Researcher: The target is a phage tail assembly protein from Shinella.

Target sequence: MATETIAFSRKVEYGDQTFTAITLREMEAGDYFDAAALVRENASRAELEAQVAAICADVPFALIRKLRPADIVKVSRWYDRQWEGEKSEGDGDDVEDPSTAGAAGQPS

Starting minibinder: SELTPEELRRELRRRMERLLDALEEIDRQPDLSVDEVKDKVLREVRRSGMIKLIKEVREAAREHGDEDLARLLRREGNRFFRRFKRILERHARQ

Predicted starting complex, target first:
């Protein structure tokens, strides 16, 4: 359960809270689909990535939208790292059941 | 709503198979950059109807207390994530 903390170049005010950093947990498959469901239909890829970051950091999407460009770059780099191939997760446990042919006799 | 849990299960599997097939087509285009792959996959996700379907599946699983349906959704999402990740890795290499 790796986390990464992104410290902002300057504090960000949102509502009655002040943020100087966010801590992002590792992205999971559901986070991508959850972000896609939350963004508007015509959202850009950058908007989707920001929504993923908001979910993984447990912060409002609008907070991510207020970040300075230098801090947005840090979020984008975090996002790209979520897709890099050195994950040790699930390779051995990710045995795909062969199709539906064994549904009655195989675990779901 | 209008789809039963069994109908939702069948539709989830069908649309995921179509989505994974579309990812294979993207993977067969070796000259795409990583960014182009990301854009094309998002387009296919939007075209597949998966965004609306996932919402319906979650709602039905919650309403009916259907842990098997919730588990199926998680499993199918992981299939998508793993394939997408592998495609990105292959295109980042070259």
């Amino acid at each position: 359960m790796a986390t990464e903390t992104i410290a902002f170049s300057r504090k960000v005010e949102y509502g009655d809270q002040t943020f100087t950093a966010i801590t992002l947990r590792e992205m999971e498959a559901g986070d991508y689909f959850d972000a896609a469901a939350l963004v508007r239909e015509n959202a850009s890829r950058a908007e989707l990535e920001a929504q993923v970051a908001a979910i993984c950091a447990d912060v409002p999407f609008a907070l991510i939208r207020k970040l300075r460009p230098a801090d947005i770059v840090k979020v984008s780099r975090w996002y790209d790292r979520q897709w890099e191939g050195e994950k040790s997760e699930g390779d051995g446990d990710d045995v795909e059941d062969p199709s539906t042919a064994g549904a009655a006799g195989q675990p779901s | 709503s209008e789809l039963t849990p069994e109908e939702l299960r069948r539709e989830l599997r069908r649309r995921m198979e179509r989505l994974l097939d579309a990812l294979e087509e993207i993977d067969r285009q070796p000259d795409l950059s990583v960014d182009e792959v990301k854009d094309k996959v998002l387009r296919e996700v939007r075209r597949s109807g998966m965004i609306k379907l996932i919402k319906e599946v979650r709602e039905a699983a919650r309403e009916h207390g259907d842990e098997d349906l919730a588990r199926l959704l998680r499993r199918e999402g992981n299939r998508f994530f793993r394939r997408f990740k592998r495609i990105l890795e292959r295109h980042a290499r070259q």

Modeller: All the structures and binding outcomes here are computed predictions, not measurements.

Researcher: Does binding rise when the starting design takes D39N/K85R?

Modeller: No, it is predicted to fall. Binder Asp39 lies against target Arg45 and forms a salt bridge with it, whereas neutral Asn39 offers only a hydrogen bond. Binder Arg85 keeps the lysine's contact with target Trp83 and adds Gly85. The lost charge pair may be the cost, though neither mutation is tested alone. The starting design remains the parent, the best design so far.

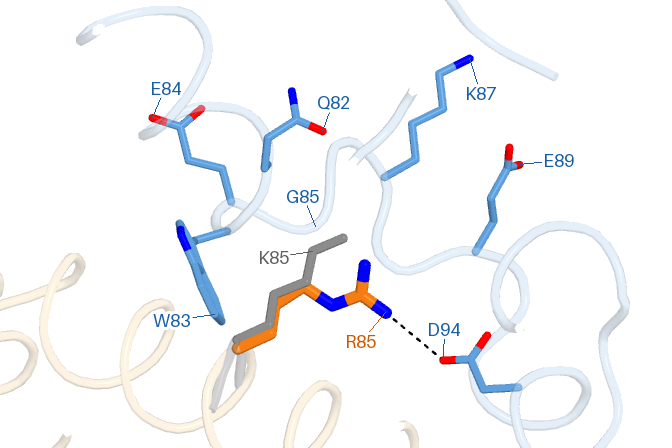
K85R, with the old side chain in gray, the new one in orange, and target residues including Trp83 and Gly85 in blue. Only one of the repeated predictions is pictured each time, with dashes for its possible hydrogen bonds; a bond that most other predictions lack is treated as absent in the text.

Researcher: How does the K38L/K85H variant fare compared with the parent?

Modeller: It fares far worse in the prediction. In the parent, binder Lys38 rests against target Arg45 and pairs with Asp80, while binder Lys85 lies on target Trp83. The variant cannot be placed reliably, so its contacts are unknown. Leucine cannot form the salt bridge, which may contribute.

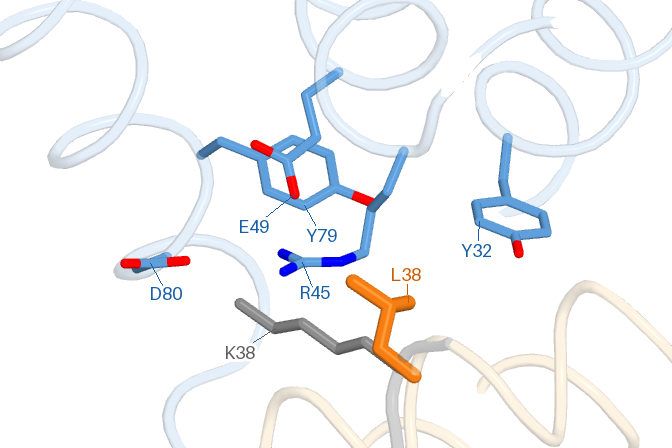
K38L, with the variant superimposed on the parent's pose, near target Arg45 and Asp80.

Researcher: If the parent acquires R58V/F81W, which way does binding move?

Modeller: Sharply downward, the model predicts. Binder Arg58 forms a salt bridge with target Asp34, but short, uncharged Val58 has no lasting partner. Binder Trp81 retains the phenylalanine's contacts with target Met27, Ala29 and Trp83 and adds Glu28. The binder shifts, bringing its Met50 onto target Phe33. The broken bridge, the bulkier ring or both could outweigh that extra packing.

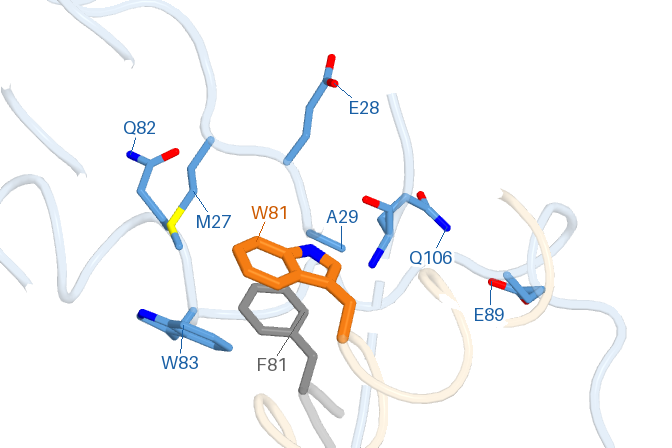
F81W among target Met27, Glu28, Ala29 and Trp83.

Researcher: Does V45A/F81D weaken binding?

Modeller: Yes, predicted binding drops steeply, and no trustworthy pose emerges. In the parent, binder Val45 touches target Phe33, and binder Phe81 covers target Met27, Ala29 and Trp83. Trimming one nonpolar contact while putting a charge beside another nonpolar patch plausibly disrupts the interface.

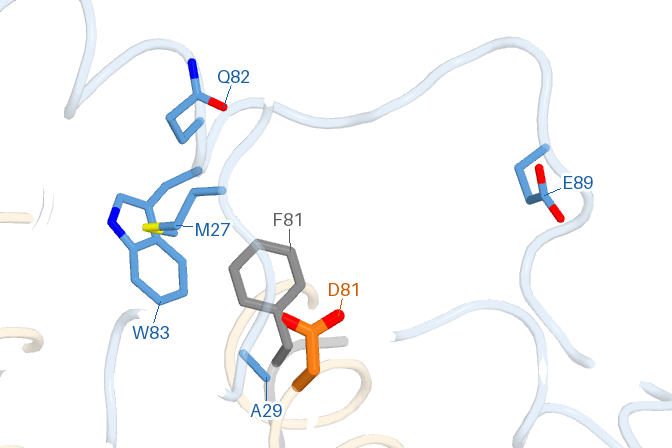
F81D with target Met27, Ala29 and Trp83.

Researcher: Does binding rise after M16R/K85R?

Modeller: No, it falls in the model. Binder Met16 only grazes target Phe33, and Arg16 makes no stable contact. Binder residue 85 sits on target Trp83 as either lysine or arginine. The contacts explain little here. Both variants carrying K85R do worse, which casts suspicion on it without isolating it.

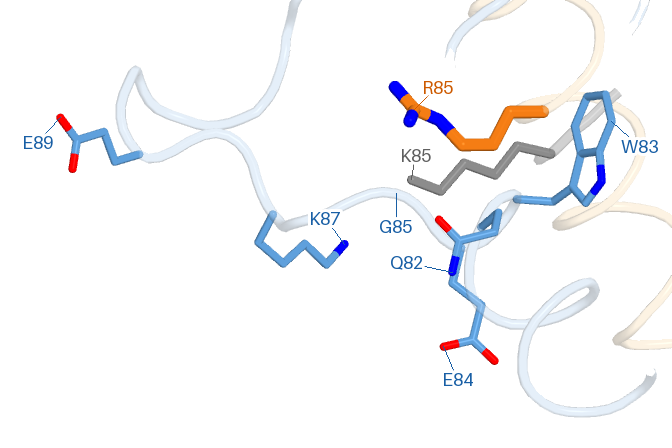
K85R beside target Trp83, Glu84 and Gly85.

Researcher: How does L42F/I51A compare with the parent?

Modeller: It is predicted to fare better, and it becomes the new parent. Binder Leu42 touches target Leu48, while the larger Phe42 also reaches Ser44 and Arg45. Binder Ala51 keeps the isoleucine's contacts with target Ala36 and Ala37.

The pose adjusts, so that binder Leu19 and Met50 settle on target Phe33 and binder Val45 meets target Tyr32, although binder Asp35 stops packing against target Arg45. Enlarging one side chain while shrinking another may seat the helices more snugly.

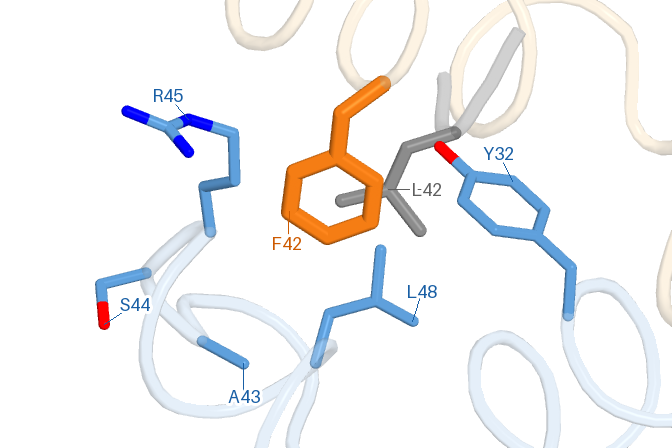
L42F with target Ser44, Arg45 and Leu48.

Researcher: Suppose this parent acquires K38L/F81V. Where does binding go?

Modeller: Far downward, by prediction. Binder Leu38 still touches target Arg45 and removes the lysine's nearby like charge, but it gives up the salt bridge to target Asp80. Binder Val81 keeps target Ala29 and loses Met27 and Trp83. As the binder moves, its Phe42 and Arg46 find new contacts, but its Asp39 loses the bridge to target Arg45. Both K38L variants do badly, suggesting that the lysine's charge pair matters.

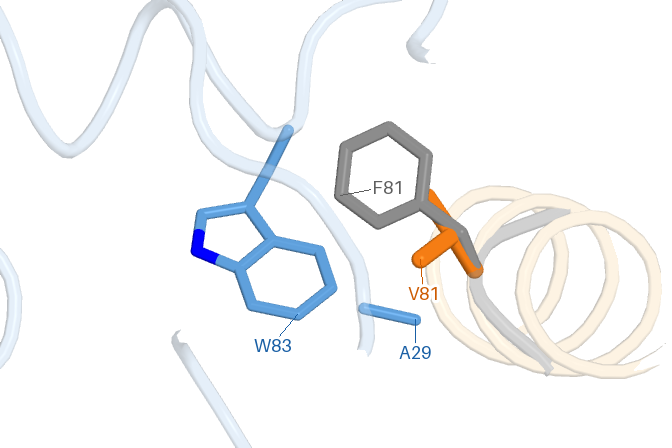
F81V near target Ala29 and Trp83, with the parent superimposed on the new pose.

Researcher: Does D35H/R62E weaken binding?

Modeller: No, computed binding looks unaffected, so the parent stays. Binder His35 replaces the aspartate's salt bridge to target Arg45 with a hydrogen bond, and binder residue 62 has no steady partner before or after. A change in pose takes binder Lys85 off target Gly85. The charge at binder position 35 appears dispensable.

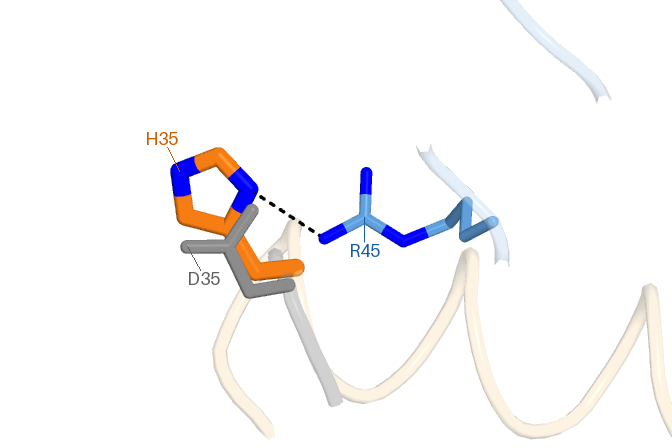
D35H beside target Arg45.

Researcher: Does binding rise with F42Q/A61E?

Modeller: No, the model shows a large fall. Binder Gln42 keeps target Leu48 and hydrogen-bonds to the backbone of Ala43, but loses the ring's packing against Ser44 and Arg45. In the altered pose, binder Arg46 also loses its hydrogen bonds to the target backbone at Glu41 and Ala43. Binder residue 61 has no persistent contact in either form. A polar amide seems a poor substitute for the broad ring.

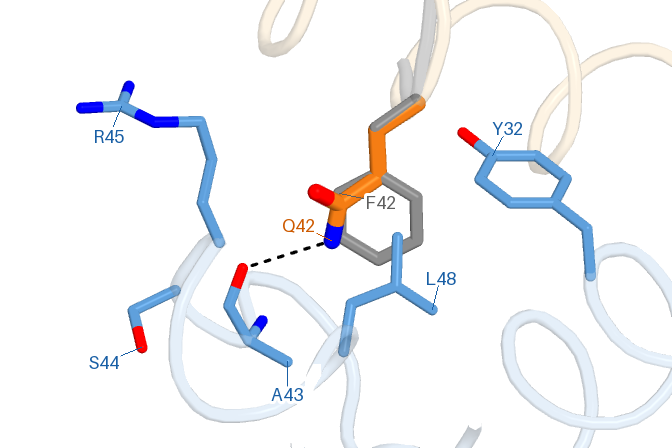
F42Q near target Ala43, Ser44, Arg45 and Leu48, with the parent overlaid on the new pose.

Researcher: How does R82E/E89A fare?

Modeller: About equally in the prediction, so neither mutation is kept. Binder Arg82 had a salt bridge to target Asp94, and binder Glu89 a hydrogen bond to the backbone of target Gly85. Neither replacement holds a contact, and the binder repositions. Those polar links may be worth little, as is common where water competes for them.

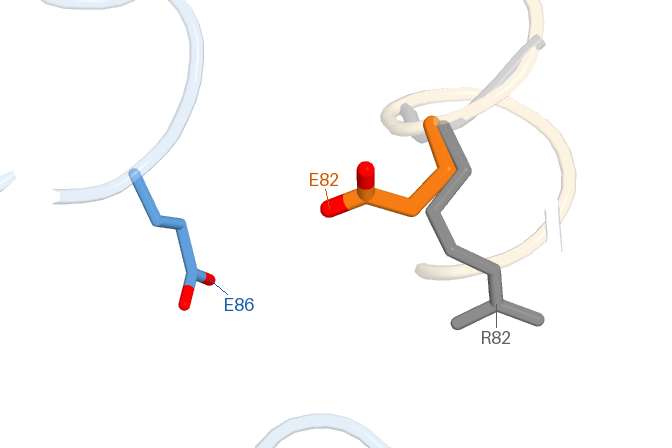
R82E with target Glu86, the parent overlaid on the new pose.

Researcher: Which direction would binding move with F42Q/R74H?

Modeller: Downward, according to the model. Binder Gln42 again trades packing on target Ser44 and Arg45 for a backbone hydrogen bond to Ala43. The pose changes, and binder Ala51 leaves target Ala36. Binder residue 74 has no steady contact either way. Two losses with different accompanying mutations strengthen the case for keeping binder Phe42.

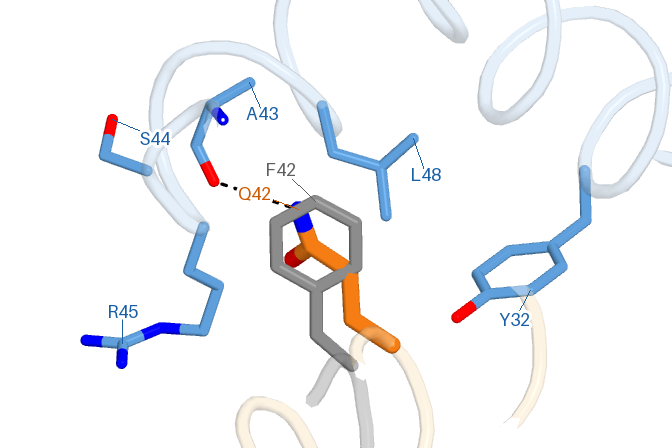
F42Q beside target Ala43, Ser44, Arg45 and Leu48.

Researcher: Does R58H/L88I weaken binding?

Modeller: Yes, it is predicted to weaken greatly. Binder His58, shorter than arginine and mostly neutral, loses the salt bridge to target Asp34. Binder Ile88 rests on target Trp83 as the leucine does. Both variants that remove binder Arg58 do far worse, so the missing bridge is the likelier cause.

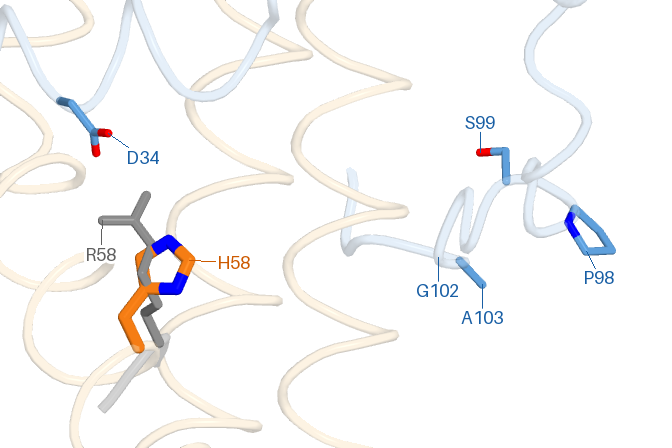
R58H with target residues including Asp34.

Researcher: Is there a rise in binding after A70F/N78A?

Modeller: No, modelled binding falls. Binder Asn78 lies against target Asp94, whereas Ala78 only brushes target Ala29. Binder Glu89 also loses its hydrogen bond to target Gly85. Binder residue 70 does not steadily engage the target as alanine or phenylalanine. These modest changes leave the cause unclear.

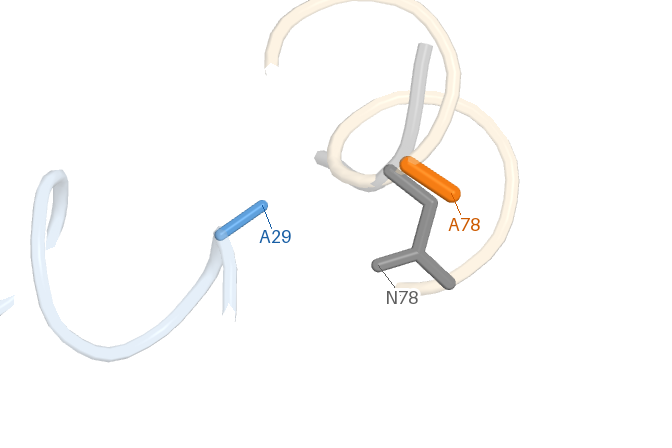
N78A near target Ala29, with the parent superimposed on the new pose.

Researcher: How does the D35S/M50V variant fare against the target?

Modeller: Better than the parent, the model predicts, and both mutations carry forward. Binder Ser35 hydrogen-bonds to target Arg45 in place of the aspartate's salt bridge. Binder Val50 stays on target Phe33 with a more compact, less flexible side chain than methionine. The binder resettles, its Ala51 gaining target Phe33 and its Phe42 losing target Ser44. A closer fit around that Phe33 ring could explain the gain, but the mutations' effects cannot be separated.

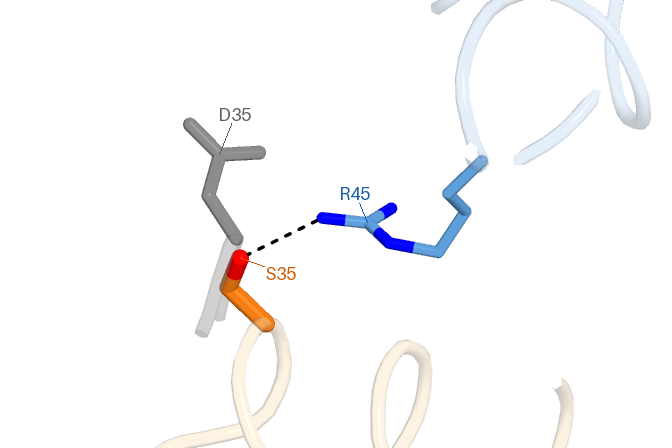
D35S beside target Arg45.

Researcher: If that new parent takes L19T/A51S, which way does binding move?

Modeller: It is expected to move downward. Binder Leu19 lightly touches target Phe33, and Thr19 loses that contact. Binder Ser51 still meets target Phe33, Ala36 and Ala37, but brings a hydroxyl to a nonpolar patch, where shedding its water may be costly. Binder Val50 also leaves target Phe33, and binder Arg46 exchanges its backbone bonds at target Glu41 and Ala43 for one at Ala36.

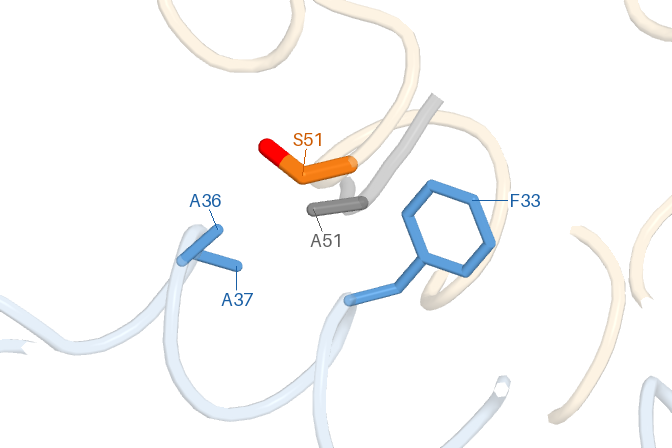
A51S with target Phe33, Ala36 and Ala37.

Researcher: Does N78M/E89N weaken binding?

Modeller: No, predicted binding looks unchanged, and the parent stays. Binder residue 78 only skims target Ala29 as asparagine or methionine. Binder Glu89 grazes target Gly85, and Asn89 is similarly faint against Trp83, Glu84 and Gly85. Such marginal contacts probably contribute little.

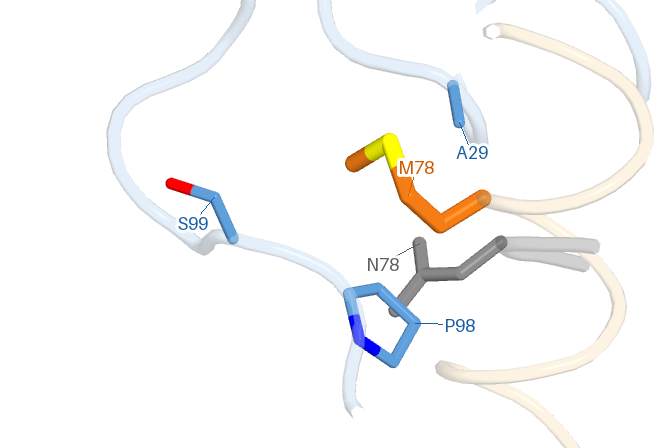
N78M with target Ala29, Pro98 and Ser99.

Researcher: Does binding rise after G77Q/F81A?

Modeller: Yes, it rises in the prediction, and this variant becomes the parent. Binder Gly77 scarcely reaches target Ala29 and Phe33, while Gln77 supplies a side chain that lies against Phe33. Binder Ala81 keeps target Ala29 but gives up Met27 and Trp83, and binder Phe42 regains target Ser44.

So the ring at binder position 81 is not essential, at least alongside Gln77, whose packing may compensate. The earlier losses with tryptophan, aspartate and valine there each involve a second mutation and cannot be assigned to position 81 alone.

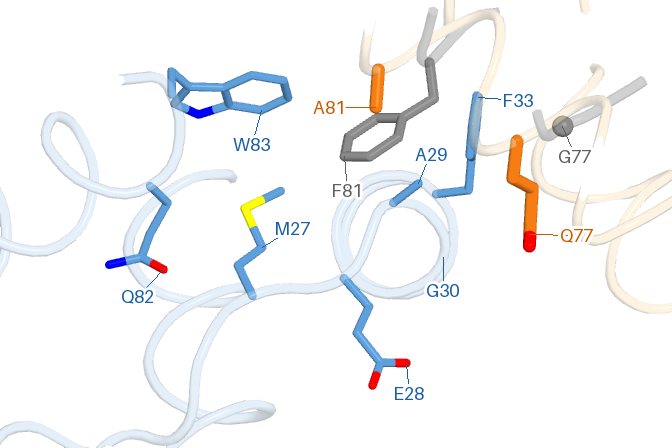
G77Q/F81A with target Met27, Ala29, Phe33 and Trp83.

Researcher: How does R46N/R82K fare compared with the parent?

Modeller: About equally in the model, so it is not adopted. Binder Asn46 loses the arginine's hydrogen bonds to the backbone of target Glu41 and Ala43. Binder Lys82 loses the arginine's salt bridge to target Asp93 and just brushes Ser88. Neither set of polar contacts appears critical.

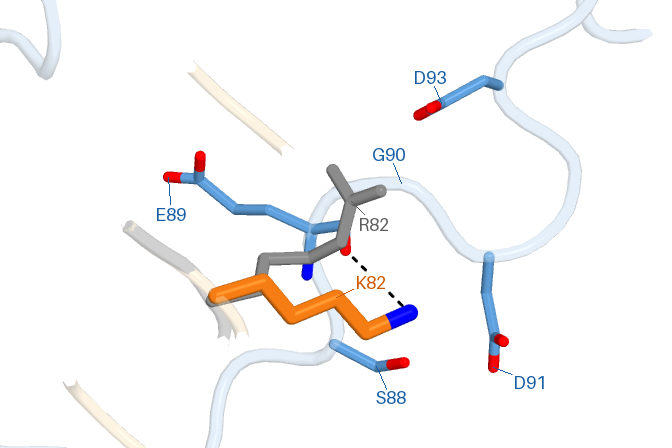
R82K near target Ser88 and Asp93.

Researcher: Which design is best overall?

Modeller: The one carrying D35S/L42F/M50V/I51A/G77Q/F81A. It is predicted to bind far better than the start, and its interface is modelled with confidence.

Final sequence: SELTPEELRRELRRRMERLLDALEEIDRQPDLSVSEVKDKVFREVRRSGVAKLIKEVREAAREHGDEDLARLLRREQNRFARRFKRILERHARQ

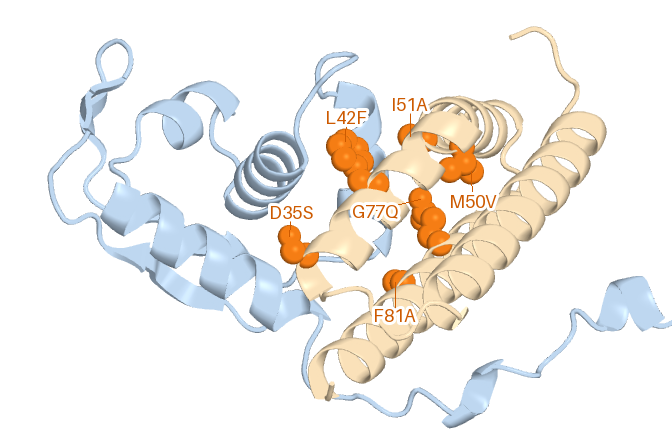
The whole final complex, with the target in pale blue, the binder in pale orange, and side chains that differ from the start as orange spheres.

Researcher: What does this target want from a binder?

Modeller: The predictions favor close nonpolar packing flanked by specific salt bridges, though paired mutations make each assignment an inference. Target Phe33 is surrounded by binder Leu19, Val45, Val50, Ile54, Gln77 and Phe80. Binder Val45, Phe80 and Phe84 cover target Tyr32, and binder Phe84, Lys85 and Leu88 cover target Trp83.

On the binder, the favored choices are an aromatic ring at 42 against target Ser44, Arg45 and Leu48, compact nonpolar side chains at 50 and 51, and glutamine at 77 together with alanine at 81. The predictions also favor keeping binder Lys38 paired with target Asp80, binder Arg58 with target Asp34 and, less certainly, binder Asp39 with target Arg45. A neutral hydrogen-bonding side chain suffices at binder position 35, while 46, 82 and 89 appear tolerant.

They argue against removing the binder's positive charges at 38 or 58, putting polar groups at 42 or 51 and, more tentatively, using aspartate at 81 or replacing the lysine at 85.